# Designing a minibinder against an IS200-like transposase domain

The target is a transposase IS200-like domain-containing protein from Acidobacteriota, possibly one domain of it: MTEGLHRFYGGNDLHFLTFSCYQRRPLFRNEAYCDLFLKILDRVRRRYRFVVLGYVVMPEHVHLLVSEPQRETLSTAIQALKLGVVRSMQCSSGSVVAAAPRSRESCETWGTPVHPDRFWQARFYDFNVWTERKRIEKLRYIHRNPVERGLVSSPEQWRWSSFRWYLCGEVGPVRIDDTHIMAMKIRPPAA

The starting design is a 65-residue minibinder: QPPRARIYDDGSGKDNPEYQELMSQMEKVVDELEAAGDDEDDDDIVFRLYQEFEDLFERLEEVVQ

Co-folded model of the target and the binder:
């Protein structure tokens, strides 16, 4: 059994990901969509078995720092995430599968109706990250994004970012875990 | 060995010269990021390079819409 070496080169890389709303429309100005995205992200990370080290939901796009999924591929996990968000929004706007009762006060919080092919752009980009220095660098970029884009004056003012967990341990809708990856990337000095 | 950076897309832009130019510029920014990361802890330079990469990616998405 020689699994350790394989994991070091292939299974433990981190991925800095970015993907955007359709035509870069600011769909995430709707706070309920931000909350939904993070809820679905936490569900997908459990399903595909990956760790989230950082995130930010911007009005037109999302940045994530995640580990390699232990189930399926990264591309499959990201497509499931994108699809899960759209499907959850469609259940609020009346599913075509069943003529569910709509007078139950359940669908008024989602705002603008969402079509499946008009929420997300089809592409994303992915930086491979395999050093602690690059991990810290990406997290800083993720957390500074709302300030640099003029949304807030300091990073803790943006609710839909992992910054508050790193600042003061505030538990958000997505579990953050950075201890596993750091332990695997740090080589101890000779005793 | 995995690439340092990758765009996952449907291949719709590969014959578009503007798309290809943007891809070339993004690759140069990745090279600059790797070079800066070797020698310096200058967060402002690194942040500027990531912003440049993000701006190019946004322009690339506009080209293929």
């Amino acid at each position: 059994m020689t699994e350790g070496l394989h994991r070091f080169y292939g299974g433990n890389d981190l991925h800095f990901l970015t993907f955007s709303c359709y035509q870069r429309r600011p769909l995430f100005r709707n706070e309920a969509y931000c909350d939904l995205f993070l809820k679905i992200l936490d569900r997908v990370r459990r399903r595909y078995r990956f760790v989230v080290l950082g995130y930010v939901v911007m009005p037109e796009h999302v940045h994530l720092l995640v580990s390699e999924p232990q189930r399926e591929t990264l591309s499959t996990a990201i497509q499931a995430l994108k699809l899960g968000v759209v499907r959850s929004m469609q259940c609020s706007s009346g599913s075509v599968v069943a003529a569910a009762p709509r007078s139950r006060e359940s669908c008024e919080t989602w705002g603008t109706p969402v079509h499946p092919d008009r929420f997300w752009q089809a592409r994303f980009y992915d930086f491979n990250v395999w050093t602690e220095r690059k991990r810290i660098e990406k997290l800083r970029y993720i957390h500074r994004n709302p300030v640099e884009r003029g949304l807030v004056s300091s990073p803790e003012q943006w609710r839909w970012s992992s910054f508050r967990w790193y600042l003061c341990g505030e538990v958000g809708p997505v579990r953050i875990d950075d201890t596993h990856i750091m332990a695997m990337k740090i080589r101890p000095p000779a005793a | 060995q995995p690439p340092r950076a990758r765009i996952y897309d449907d291949g719709s832009g590969k014959d578009n010269p503007e798309y290809q130019e943007l891809m070339s510029q993004m690759e140069k920014v990745v090279d600059e990021l790797e070079a800066a990361g070797d020698d310096e802890d200058d967060d402002d330079i690194v942040f500027r390079l990531y912003q440049e990469f993000e701006d190019l990616f946004e322009r690339l998405e506009e080209v293929v819409q």

The binder's short strand pairs with the target's strand from Phe124 to Asn128. Its second helix lies across the target's aromatic Tyr125, Phe127 and Tyr141, and its first helix also reaches Phe127. Around this patch, the target presents a basic rim that includes Arg24, Arg123, Arg133, Lys134, Lys138, Arg140 and Arg144.

All structures and effects on binding described here are computed, and none is measured in an experiment. Each trial alters the template, meaning the best design so far, and is compared with it.

## R4E/D38F

What happens when two binder loops receive R4E/D38F? Predicted affinity falls sharply, and the starting design remains the template.

The binder's Arg4 rests against the target's Trp130 and shares a backbone hydrogen bond with Asn128, while its Asp38 only grazes target Arg133. The changes reverse one charge and remove another near the basic rim. The variant cannot be placed reliably, so its contacts and the cause of the loss are unknown.

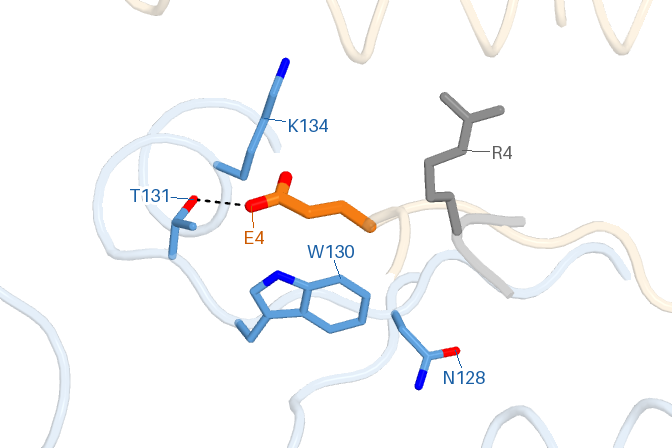
R4E is shown near target Asn128, Trp130 and Lys134, with the old side chain gray, the new one orange and target residues blue. Each close-up shows one of several predicted models, with close polar atoms joined by dashes; the text follows the consensus of the predictions, so the two can differ.

## R4W/R6Y

How does the binder fare with R4W/R6Y, which puts aromatic rings just before and within its strand? By the model, it is far less likely to bind, and both changes are dropped.

In the template, these arginines pair through their backbones with the target's Asn128 and Asp126. Aromatic residues could in principle keep such bonds, but no dependable pose emerges to show what goes amiss.

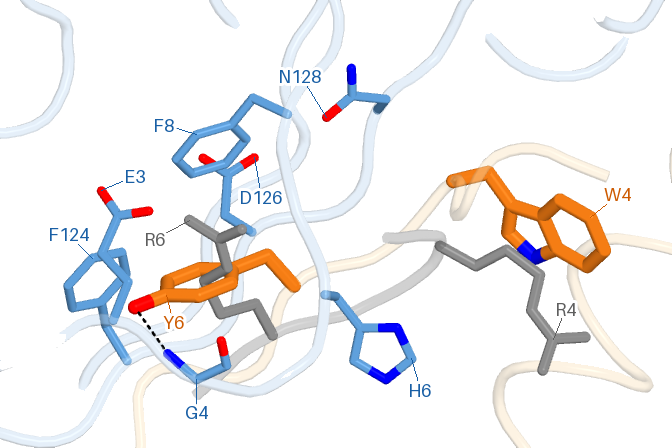
R4W/R6Y is shown with target residues including Phe8, Asp126 and Asn128.

## R4F/A5F

What do neighboring phenylalanines, R4F/A5F, do where the binder's strand begins? They are predicted to strengthen binding, and the variant becomes the template.

The binder's Phe4 keeps arginine's contacts with target Trp130 and Asn128 and adds Phe127. Its Phe5 touches target Phe127, as alanine did, and extends to Tyr125. Fuller coverage of the aromatic patch plausibly explains the gain, though neither change is tested alone.

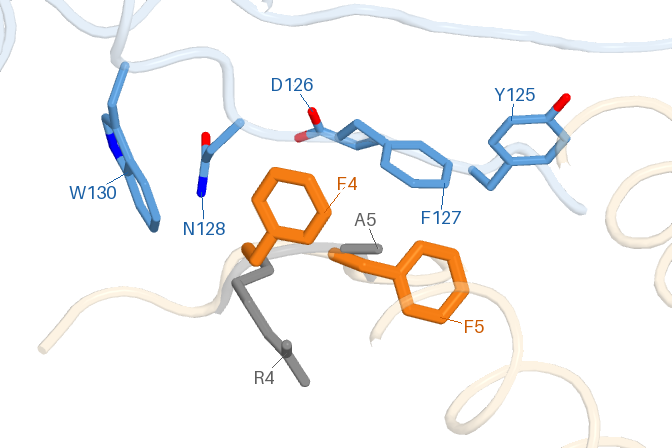
R4F/A5F is shown beside target Tyr125, Phe127 and Trp130.

## Y8F/Q51W/F53M

What follows from Y8F/Q51W/F53M, spanning the binder's strand and second helix? The set is expected to reduce affinity greatly, so the template stands.

Beforehand, binder Tyr8 lies against target Ser75 and Phe124, binder Gln51 skims target Tyr141, and binder Phe53 meets target Tyr125 and Phe127. The lost hydroxyl, the bulky indole or the missing ring could each matter. With the variant's placement uncertain, contacts cannot decide among them.

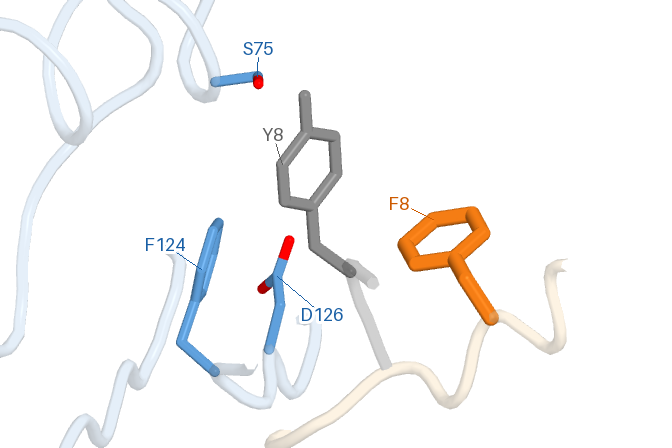
Y8F is shown near target Ser75, Phe124 and Asp126, with the variant laid onto the earlier design's pose.

## P3I/F47L

How does P3I/F47L, in the binder's opening loop and second helix, affect binding? Predicted affinity falls, and neither change is kept.

The binder's Ile3 reaches target Phe127 and Lys134 but lacks proline's backbone hydrogen bond to Asn128. Its Leu47 retains target Tyr141 and Glu148 while losing Arg144. A flat ring can lie along an arginine in a way leucine cannot, which may contribute alongside the lost bond.

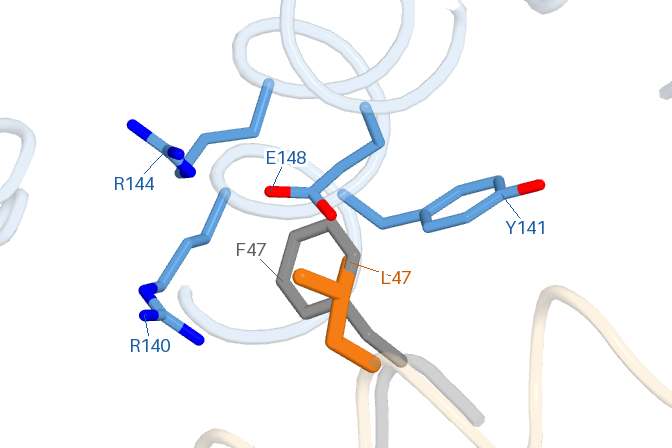
F47L is shown among target Arg140, Tyr141, Arg144 and Glu148.

## G37E/Y50H/E54D

What comes of G37E/Y50H/E54D, which adds an acid between the binder's helices and shortens two side chains on the second? The model makes this variant more likely to bind, and all three changes carry forward.

The binder's Glu37 forms salt bridges with target Lys134 and Lys138, which glycine cannot do. Where binder Tyr50 hydrogen-bonded to target Glu137 and Lys138, the histidine bonds to Tyr125 and nestles against Phe16, Phe127, Lys138 and Tyr141. Binder Asp54 gives up glutamate's links to target His63 and Arg149, keeps Tyr141 and gains a bond to Tyr125. Shorter polar groups seem to suit these tyrosines, although the added charge may also help.

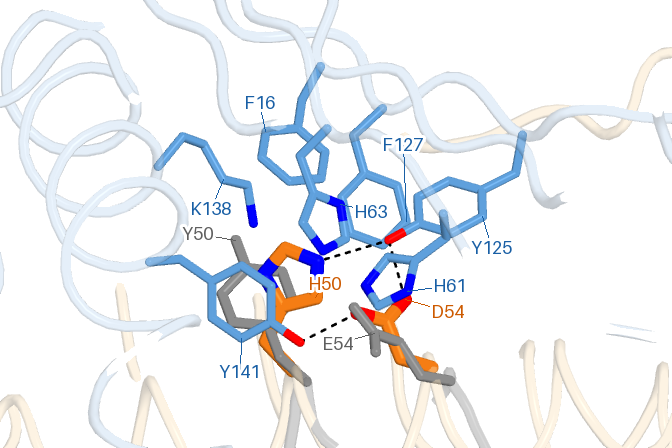
Y50H/E54D is shown with target Phe16, Tyr125, Lys138 and Tyr141.

## M23L/V30A

What is the effect of M23L/V30A in the binder's first helix? The pair is expected to enhance affinity and enters the template.

Neither methionine nor leucine at binder position 23 touches the target consistently. At position 30, valine presses on target Phe127, whereas alanine hardly reaches it. The contacts do not explain the gain; a change in the binder's internal packing is one possibility.

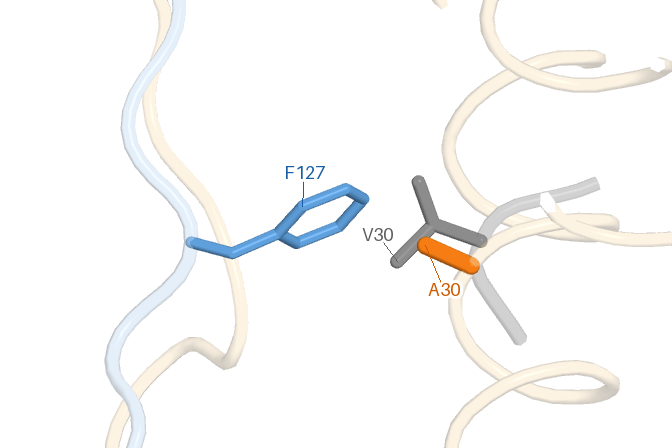
V30A is shown next to target Phe127.

## F4R/E37G

What if F4R/E37G returns two binder loop positions to their starting residues? Predicted affinity is about unchanged, and the template keeps Phe4 and Glu37.

The binder's Arg4 matches phenylalanine's contacts with target Phe127, Trp130 and Asn128. Its Gly37 loses the salt bridges to target Lys134 and Lys138, but the backbones of binder Leu33 and Glu34 now bond to that Lys134. Neither replaced side chain appears essential, though opposing effects could cancel.

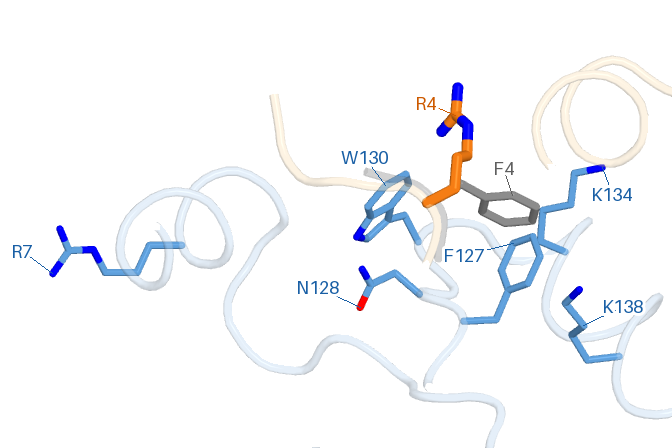
F4R is shown near target Phe127, Asn128 and Trp130.

## K14E/E40P

How do the binder loop changes K14E/E40P play out? Predicted affinity rises, making this the new template.

Binder position 14 has no lasting target contact before or after, and Pro40 gives up glutamate's contact with target Arg133. Nearby, target Lys134 trades its salt bridge with binder Glu37 for bonds to the backbones of binder Leu33 and Glu34. Proline may stiffen the loop in a useful shape, but direct contacts do not account for the result.

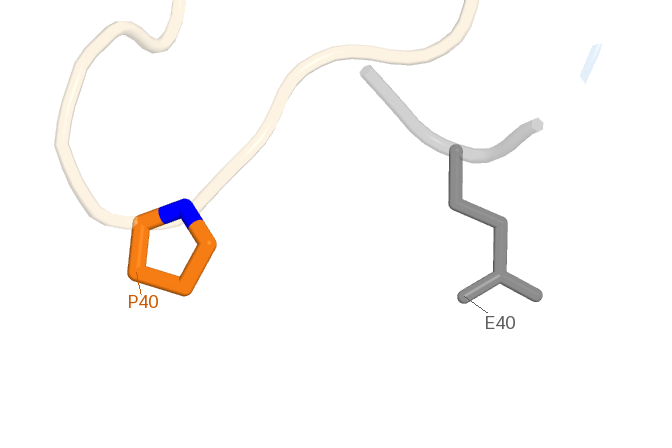
E40P is shown with the old binder laid onto the new pose and no target residue near enough to draw.

## I7W/H50Y

What results from larger side chains in the binder's strand and second helix, I7W/H50Y? They are predicted to weaken binding greatly and are discarded.

The binder's Trp7 leans on target Arg123 and Tyr125, which isoleucine only brushed. Its Tyr50 keeps target Lys138 and Tyr141 but loses histidine's contacts with Phe16 and Phe127 and its hydrogen bond to Tyr125. Either larger ring might disturb the fit around that tyrosine.

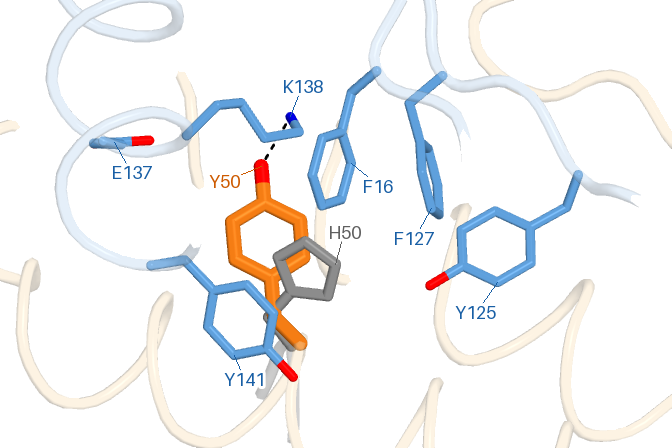
H50Y is shown among target Phe16, Tyr125, Phe127 and Lys138.

## F47I/H50Y

Where does F47I/H50Y, on adjacent turns of the second helix, leave the binder? It is less likely to bind, by the model, and the template is retained.

The binder's Ile47 loses phenylalanine's contact with target Arg144, just as leucine did. Its Tyr50 bonds to target Glu137 and Lys138, again without histidine's bond to Tyr125. These recurring losses suggest a preference for Phe47 and His50 in the binder, without isolating either.

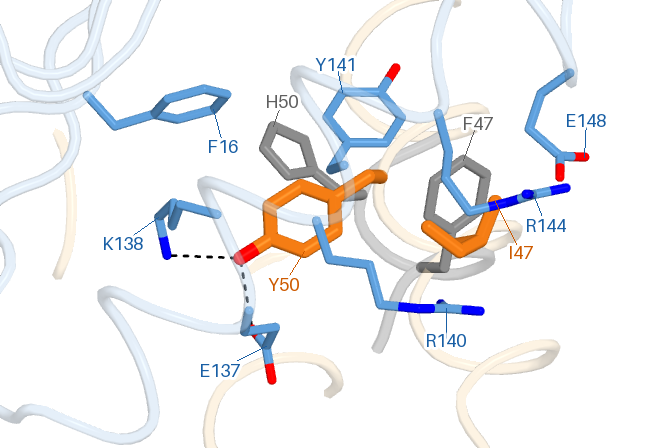
F47I/H50Y is shown with target Glu137, Lys138, Tyr141 and Arg144.

## P3Q/E58D

What does P3Q/E58D do in the binder's opening loop and second helix? Predicted affinity falls steeply, so the template stays.

The binder's Gln3 preserves the backbone bond to target Asn128, and its Asp58 preserves the salt bridge to target Arg24. Elsewhere, binder Phe5 leaves target Tyr125, and backbone bonds to target Lys134 and Arg140 are lost. Contacts at the changed positions do not explain so large a drop.

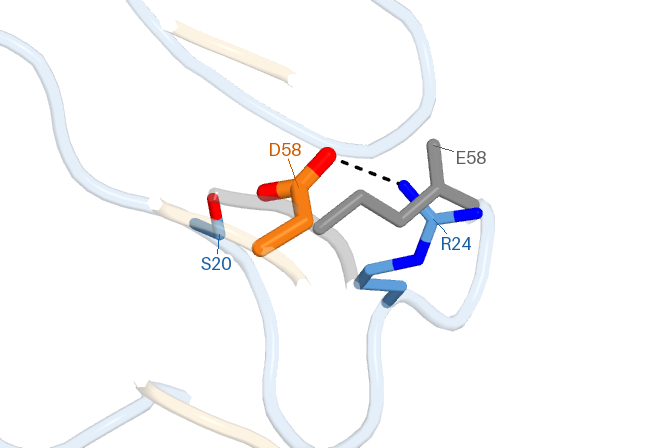
E58D is shown near target Ser20 and Arg24.

## R6Y/E34L

What happens when R6Y/E34L removes charges from the binder's strand and first helix? The changes are expected to reduce affinity and are left behind.

The binder's Tyr6 maintains backbone pairing with target Asp126 and adds contacts with target Leu5 and Phe8. Binder Leu34 exchanges a backbone bond to target Lys134 for packing against Phe127, Trp130 and Lys134. Meanwhile, binder Pro3, Phe4 and Phe5 lose contacts along the target's strand, which may outweigh the new packing.

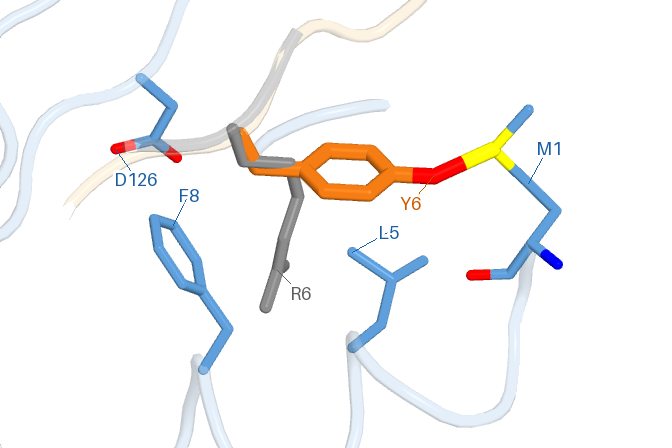
R6Y is shown with target Leu5, Phe8 and Asp126.

## R6Y/Y19T/E34H

How does R6Y/Y19T/E34H, also in the binder's strand and first helix, compare? Binding is predicted to weaken markedly, and the template is unchanged.

The binder's Tyr6 and His34 keep the backbone bonds to target Asp126 and Lys134, and the histidine adds Trp130. Binder Thr19, like tyrosine, scarcely meets target Arg123. Binder Asp10 loses its salt bridge to that arginine as Asp9 gains one, and binder Pro3 and Phe5 again lose contacts. These shifts leave the size of the loss unexplained.

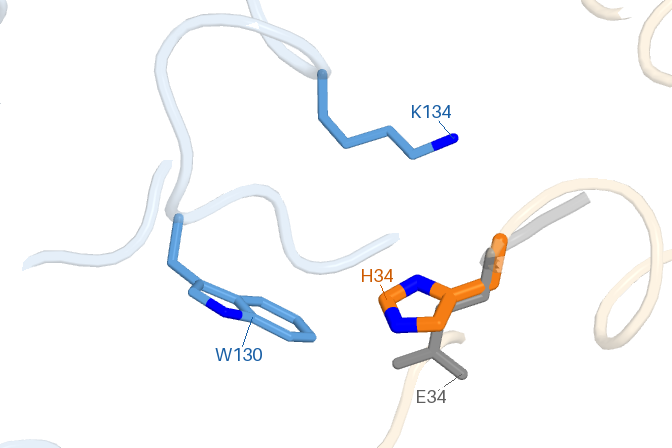
E34H is shown beside target Trp130 and Lys134.

## I7W/Q51I

What is the outcome of I7W/Q51I in the binder's strand and second helix? The model finds the variant much less likely to bind, and it is set aside.

The binder's Trp7 turns glancing contacts with target Arg123, Phe124 and Tyr125 into close ones, and its Ile51 does likewise with target Glu148. However, binder Glu37 loses its salt bridge to target Arg133. Both trials containing I7W fare badly, hinting that an indole is too bulky beside the paired strands.

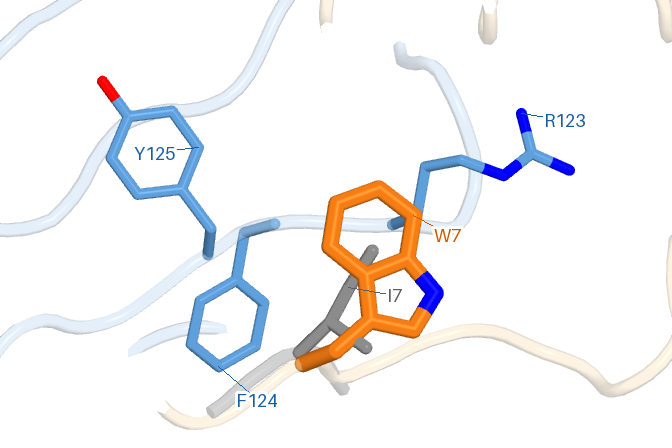
I7W is shown against target Arg123, Phe124 and Tyr125.

## D44E/V46H/F57E

How does the binder respond to D44E/V46H/F57E, before and within its second helix? Predicted affinity falls a long way, and none of the changes is adopted.

The binder's Glu44 bridges to target Arg144, whereas aspartate also engaged Arg140. Its His46 touches target Glu137, as valine did. Binder Phe57 covered target Thr18, Arg123 and Tyr125; the glutamate keeps Tyr125 and bonds to Ser20 and Arg24. These polar links may not repay the loss of a buried ring, though the other changes could share the cost.

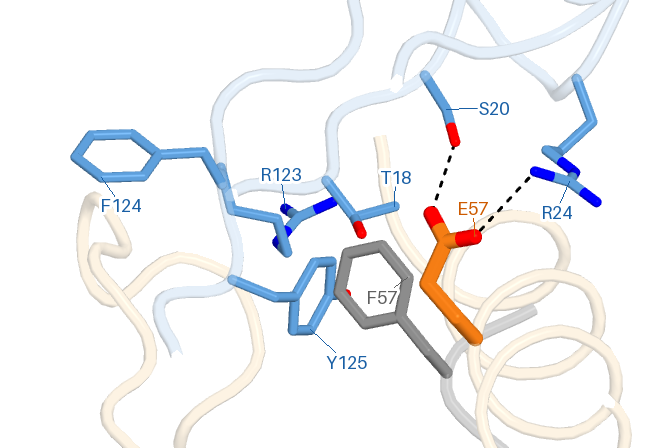
F57E is shown among target Thr18, Ser20, Arg24 and Tyr125.

## R4F/A5F/K14E/M23L/V30A/G37E/E40P/Y50H/E54D

The best design overall is the template established by K14E/E40P: QPPFFRIYDDGSGEDNPEYQELLSQMEKVADELEAAEDDPDDDDIVFRLHQEFDDLFERLEEVVQ

Its predicted affinity is far above that of the starting design, and its interface is modelled with confidence.

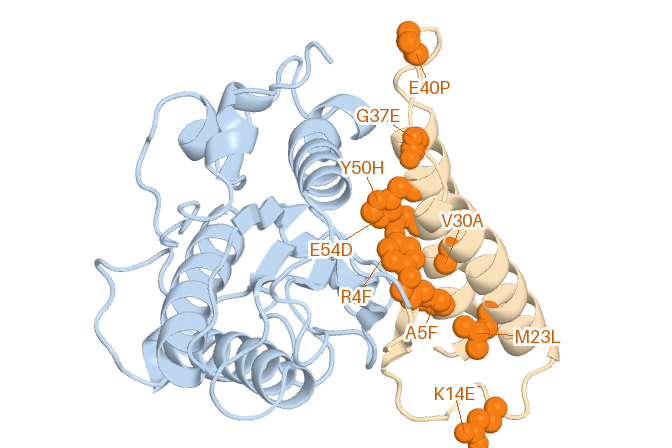
The final complex is shown with the target pale blue, the binder pale orange and side chains that differ from the start as orange spheres.

## What this target wants from a binder

The predictions favor a binder whose backbone at positions 4, 6 and 8 pairs with the target's Asn128, Asp126 and Phe124. They also favor covering target Tyr125 and Phe127 with nonpolar side chains, here binder Phe5, Leu33, Phe53 and Phe57. Binder position 47 appears to want an aromatic ring against target Tyr141 and Arg144, while position 4 seems to accept phenylalanine or arginine.

At the center, the favored designs use compact polar residues, binder His50 and Asp54, to hydrogen-bond with target Tyr125, Lys138 and Tyr141. Acids meet the basic rim: binder Asp10 faces target Arg123, binder Asp38, Asp43 and Asp44 face target Arg140 and Arg144, and binder Glu58 and Glu61 face target Arg24.

The predictions disfavor binders carrying tyrosine at 6, tryptophan at 7, an aliphatic residue at 47, a return to tyrosine at 50 or a replacement for Pro3. Each of these lessons is inferred from combined changes. Added contact alone is a poor guide, since several variants touch more of the target locally yet lose predicted affinity.